Target, the exodeoxyribonuclease 7 small subunit from Cutibacterium acnes: MTDTTPNSAPEEPEITYEAARDELVEIVTRLESGGISLAETMTLWERGEKLADICQSWLNGARARIEAARSDAETAQP

Starting design, an 84-residue minibinder: SGLLRRLQRRLTNIAFARVVDRAIILLALARLSDSRADKQAYLREAREELRRMKRIARASGDRRKKAAVRRWRRVYLREVRANR

Here is the predicted structure of the unmutated complex.
Amino acid sequence: MTDTTPNSAPEEPEITYEAARDELVEIVTRLESGGISLAETMTLWERGEKLADICQSWLNGARARIEAARSDAETAQP
Amino acid sequence: SGLLRRLQRRLTNIAFARVVDRAIILLALARLSDSRADKQAYLREAREELRRMKRIARASGDRRKKAAVRRWRRVYLREVRANR
């Protein structure tokens, strides 16, 4: 018998939010500077979209925590 | 090429939005924190996100993004004063 946890974690901890964000910013900066072949541009774009999804997943989790914290502040017993 | 410009613009917009959303979250966390050390840590992280917003705006040359950075810096500075 094993416990089936519905879904606590959104996805892979392979890369932290900060690492994903930093690489995404670097990719964007590189794409904007130009001088990159079409094939390399497509590779960077695909990587960038994946990084953007990782960032969004983290932001969604952080938003949920803010909502929970606001609920606690409202019910604080002063 | 047009394809390259479209791909670049789309990804740049997404990256900028993610950095802005993180800054908003960090400012909210600073406001909700009871600990002065935690507030200061969140505000420092938000300042770093503003630097990243500036970097993206400069790289893109987008006047609208540059204007947004100015507005967010104002918000950030107001939060710093409010949390002093």

The site was an extended helical surface. Binder helix 1 ran along it from target L38 and T41, past L24, V28 and W45, to L59 and I66, while binder helix 2 covered the target stretch from R21 to E32. All structures and binding outcomes here were computed, not measured. Each mutation was made in the binder, and each mutant was compared with the reference, meaning the best design up to that point.

## Mutant 1: R22->L

R22, in helix 1, lay against target Y17 and L59 and formed a salt bridge with target E18, although it also sat near the target's positive R21. With leucine there, the ranking was about the same and the reference stayed. L22 kept the Y17 and L59 contacts. Either the salt bridge was worth little, or losing it was offset by relief of the repulsion.

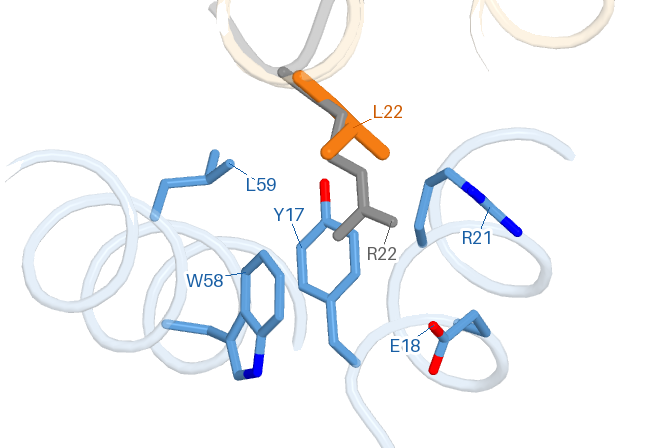
R22->L with target Y17, E18, R21 and L59; close-ups show the old side chain in gray, the new one in orange and target residues in blue. The close-ups each come from a single predicted structure, whose polar contacts are dashed; the text counts only contacts that most of the models share.

## Mutant 2: L3->M

L3, near the start of helix 1, had no consistent contact with the target. The calculation had no real preference for methionine, which was not kept. M3 found no steady partner either, suggesting a position outside the interface. Binder R18 lost its hydrogen bond to the target A52 backbone at no evident cost.

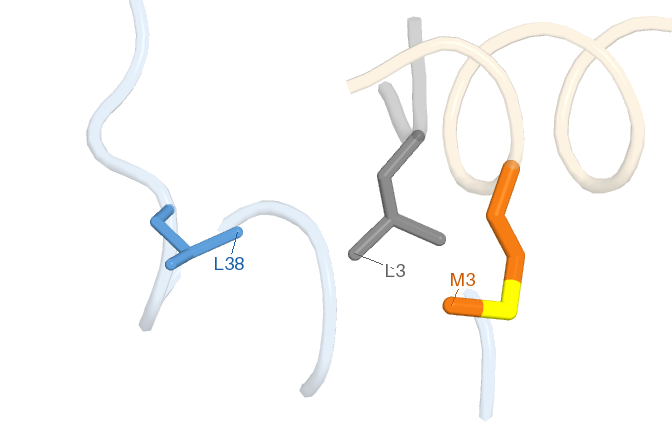
L3->M, shown with target L38.

## Mutant 3: R22->V

This time valine replaced the arginine that touched target Y17 and L59 and paired with E18. The mutant ranked lower. It could not be placed reliably on the target, so there were no new contacts to inspect. Unlike leucine, valine branches right next to the backbone and may have fitted this spot awkwardly, but that is a guess.

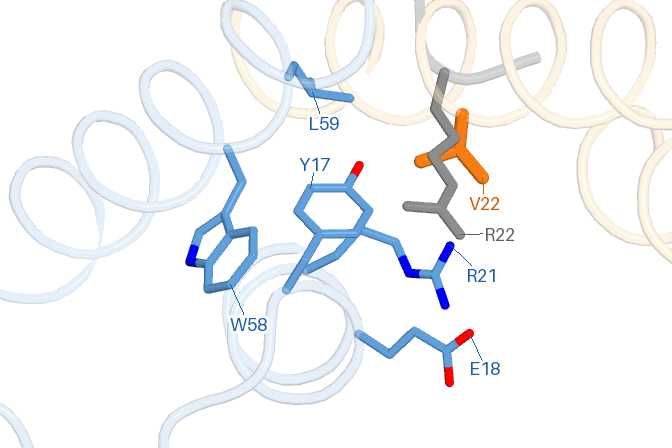
R22->V, shown with target Y17, E18, R21 and L59.

## Mutant 4: E49->A

Binder E49, in helix 2, rested against target R21 and formed a salt bridge with it. Trimming it to alanine gave a poorer predicted binder. The model settled on no dependable arrangement of the complex. Alanine has neither the charge nor the reach of glutamate, so the loss of a partner for R21 was the likely cause.

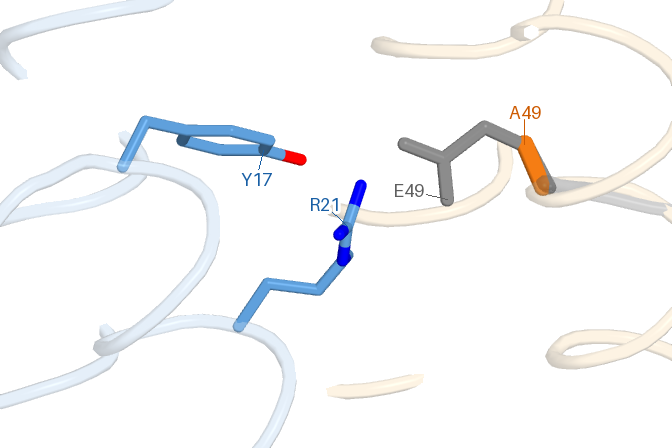
E49->A laid onto the earlier design's pose, with target Y17 and R21.

## Mutant 5: A28->D

A28, toward the far end of helix 1, made a hydrophobic contact with target I66. The aspartate mutant ranked far better and became the reference. D28 still touched I66 and added a salt bridge to target R70. The gain probably came from placing a negative charge where the target's hydrophobic strip gave way to a basic residue.

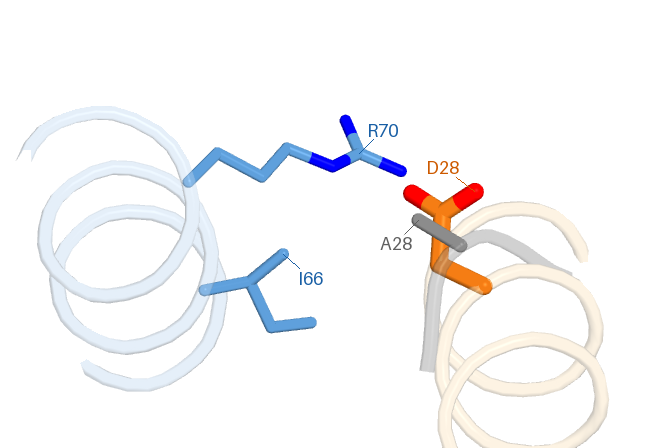
A28->D, shown with target I66 and R70.

## Mutant 6: T12->V

T12, in helix 1, touched target V28 and E32 and hydrogen-bonded to the latter. Valine was disfavored by the calculation. It retained both neighbors but not the hydrogen bond. Since the two side chains are nearly the same shape, the threonine hydroxyl appeared to be what mattered beside the target's carboxylate.

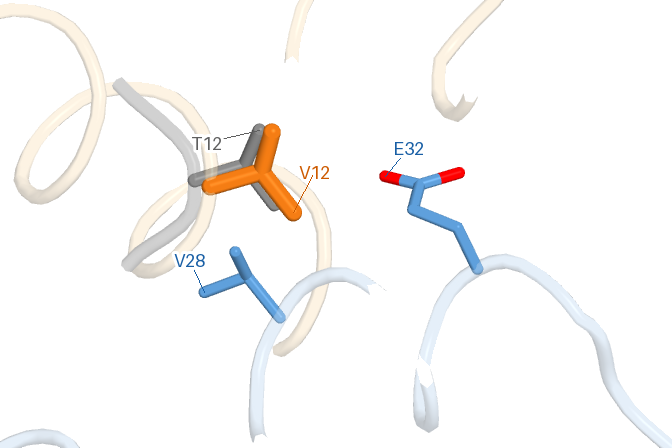
T12->V, shown with target V28 and E32.

## Mutant 7: L32->F

L32, at the end of helix 1, only grazed target I66. By the model, the phenylalanine mutant was less likely to bind. The ring brushed target R70 instead, so the extra bulk bought no substantial packing. Such faint contacts did not explain the drop.

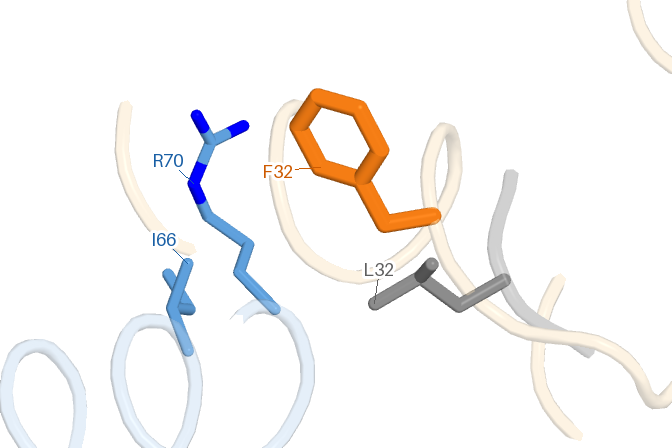
L32->F, shown with target I66 and R70.

## Mutant 8: L29->V

L29, in helix 1, leaned on target I66. The valine mutant ranked about level with the reference and was not carried forward. V29 still reached I66, and a hydrogen bond appeared elsewhere between binder Q8 and target E32. A smaller hydrophobic residue seemed sufficient here.

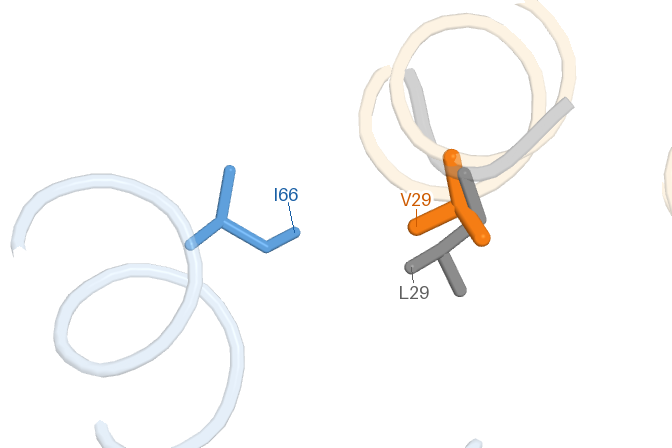
L29->V, shown with target I66.

## Mutant 9: L4->V

L4, early in helix 1, sat against target L38 and T41. Shortening it to valine made the design rank worse. V4 touched T41 but no longer L38, which suggested that leucine's length was needed to span the pair.

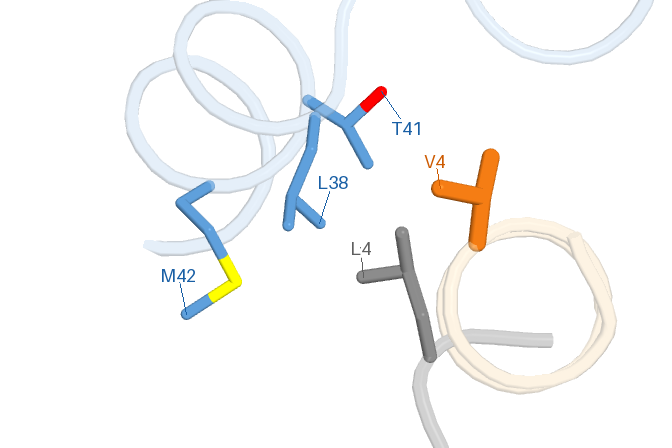
L4->V, shown with target L38, T41 and M42.

## Mutant 10: L11->K

L11, in helix 1, was nestled among target L24, V28, W45, G48 and E49. Lysine made a poorer predicted binder. The binder shifted, leaving K11 against target M42 and W45, with a backbone hydrogen bond to W45. Binder Q8 changed hydrogen-bond partners, while binder L4 and L7 lost their packing against target T41 and W45, respectively. The largely hydrophobic pocket probably could not accommodate a charge.

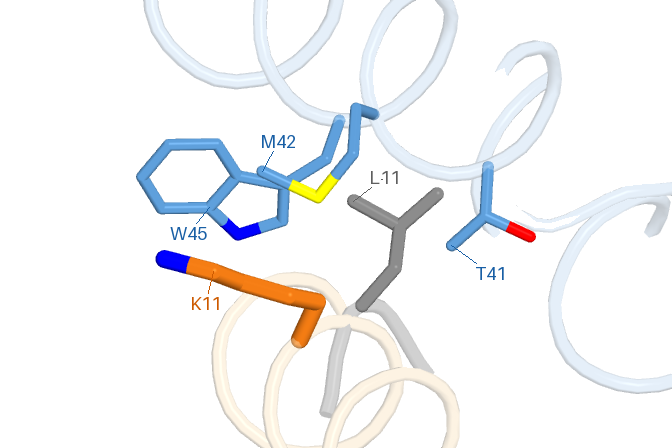
L11->K with the old binder laid onto the new pose, beside target T41, M42 and W45.

## Mutant 11: D28->W

The aspartate introduced earlier touched target I66 and paired with target R70. Tryptophan in its place ranked far lower. No trustworthy binding geometry emerged. The mutation removed the charge needed for the salt bridge, and the large ring may also have crowded a spot that had accepted alanine and aspartate.

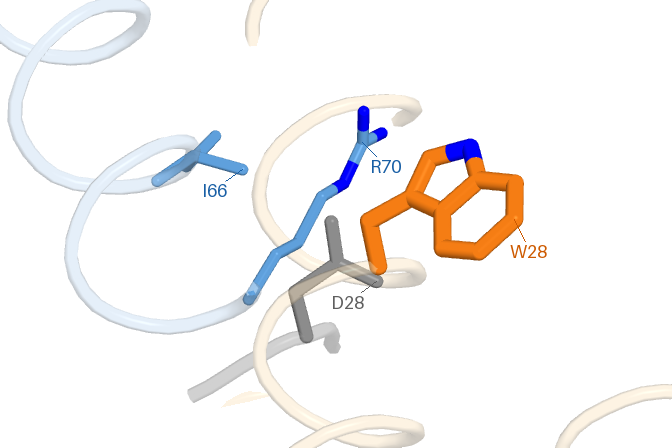
D28->W, shown with target I66 and R70.

## Mutant 12: L7->V

L7, in helix 1, lay against target W45 and made a backbone hydrogen bond to it. The calculation disfavored valine. V7 still touched W45 but lost the hydrogen bond, and a new contact between binder I25 and target R63 did not compensate. The shorter, branched side chain may have changed how the helix met the tryptophan.

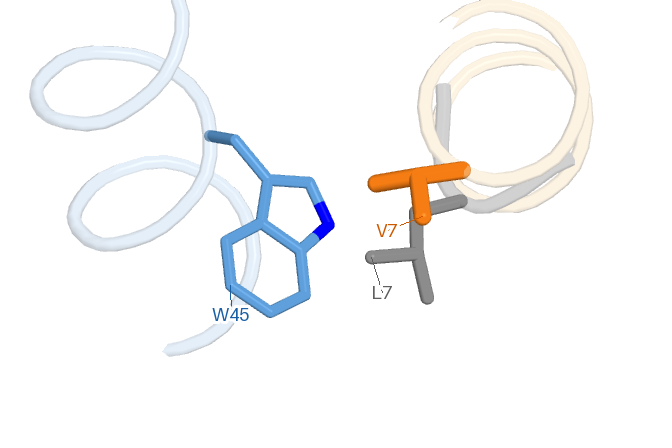
L7->V, shown with target W45.

## Mutant 13: R52->E

R52, in helix 2, formed a salt bridge with target D22 while pressing against the similarly charged target R21. The charge reversal was strongly favored, and this mutant became the reference. E52 stayed against R21, though it now sat near the negative D22. Elsewhere, binder E48 gained a salt bridge to target R21, and binder Q8 gained packing and a hydrogen bond with target E32. An acidic environment for R21 apparently counted for more than pairing with D22.

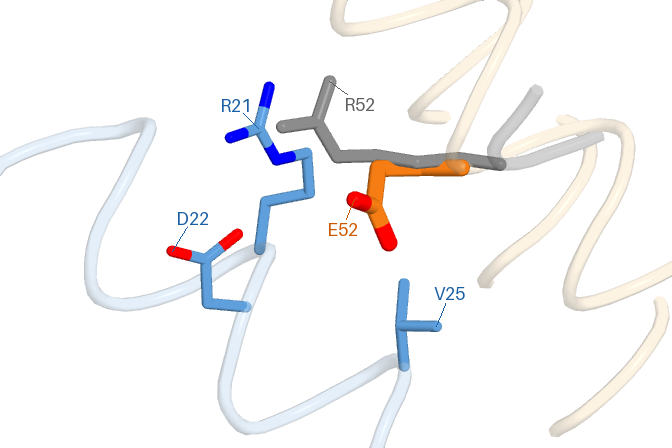
R52->E, shown with target R21, D22 and V25.

## Mutant 14: E45->R

E45, in helix 2, sat near target E18, putting two negative charges together. With arginine, the design was far less likely to bind, by the model. R45 did form a salt bridge with E18, so the local contacts did not account for the result. One possibility was that a positive charge disturbed the binder's acidic cluster around target R21.

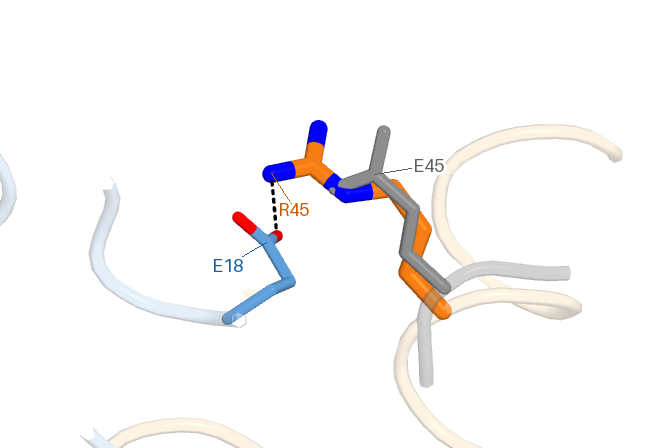
E45->R, shown with target E18.

## Mutant 15: E49->D

In the reference, binder E49 touched target Y17 and R21, hydrogen-bonding to the first and forming a salt bridge with the second. Aspartate ranked far worse. D49 kept only the salt bridge. Binder R22 also came near target R21, and binder Q8 lost contacts with target L31 and E32. Charge alone seemed insufficient: glutamate's extra methylene probably supplied the reach to engage Y17 as well.

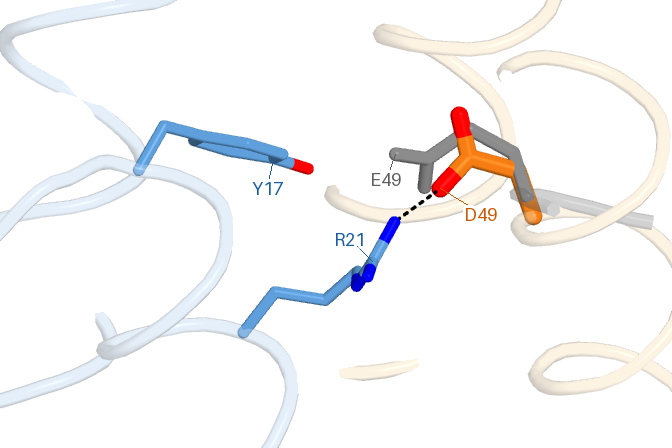
E49->D, shown with target Y17 and R21.

## Mutant 16: R18->I

R18, midway along helix 1, lay across target C55, Q56 and L59, with hydrogen bonds to Q56 and the target A52 backbone. Isoleucine gave a better predicted binder, which became the reference. I18 gave up those hydrogen bonds and fitted against target Y17, A52, C55 and L59, while binder Q8 lost its packing against target E32. The mostly nonpolar patch likely suited a compact hydrophobic side chain better than a flexible, charged one.

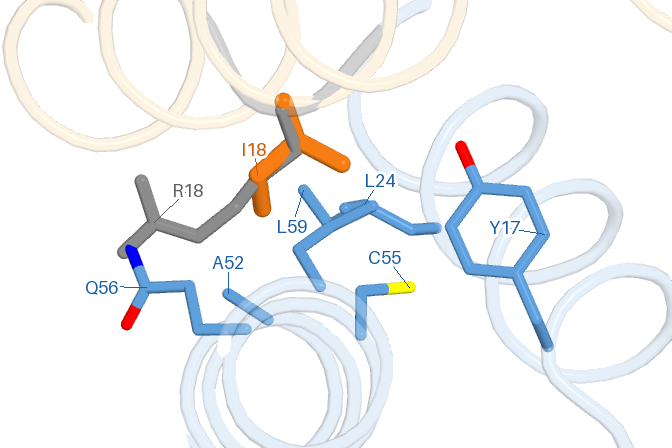
R18->I, shown with target Y17, A52, C55, Q56 and L59.

## Mutant 17: R22->G

Binder R22 still touched target Y17 and L59 and paired with target E18. Removing the side chain left the ranking essentially unchanged, and the reference was retained. G22 only skimmed Y17 and L59, and binder I18 lost its Y17 contact. Meanwhile, binder E52 reached target V25, and binder R55 formed a salt bridge with target E26. With both glycine and leucine tolerated, the arginine looked dispensable, and neither lost contacts nor poor helix propensity readily explained the earlier valine result.

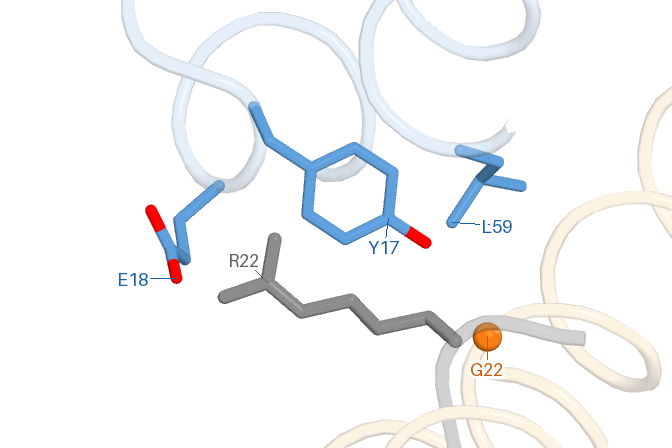
R22->G, shown with target Y17, E18 and L59.

## The resulting design

The best design carried R18->I/A28->D/R52->E and ranked far higher than the start.

Its sequence: SGLLRRLQRRLTNIAFAIVVDRAIILLDLARLSDSRADKQAYLREAREELREMKRIARASGDRRKKAAVRRWRRVYLREVRANR

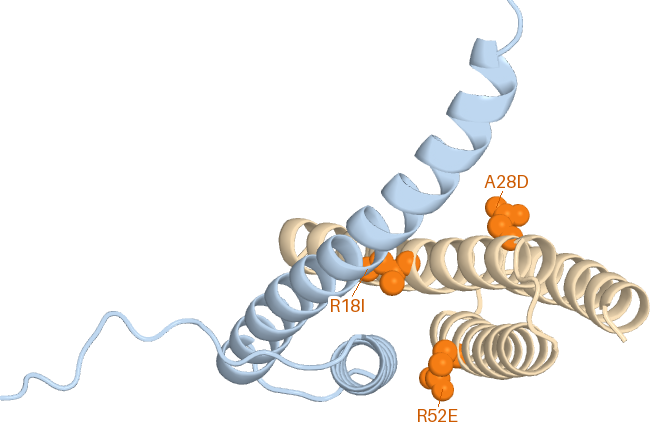
The whole final complex, with the target in pale blue, the binder in pale orange and the side chains of R18->I/A28->D/R52->E as orange spheres.

The predictions favored a hydrophobic face on binder helix 1: leucine at 4 to span target L38 and T41, leucines at 7 and 11 around target W45, and isoleucine at 18 against target A52, C55 and L59. Binder I25 and L29 continued that face to target I66, with valine serving about equally at 29. At the margins, the model preferred a hydroxyl at binder position 12 for target E32 and aspartate at 28 for target R70. On helix 2, it favored glutamates at 45, 49 and 52, in the region facing target R21, with 49 long enough to reach target Y17.

The changes to avoid in the binder, by these predictions, were lysine at 11, valine at 4, 7, 12 or 22, large aromatics at 28 or 32, a shorter residue at 49, and arginine at 45 or 52, even where it offered a salt bridge of its own.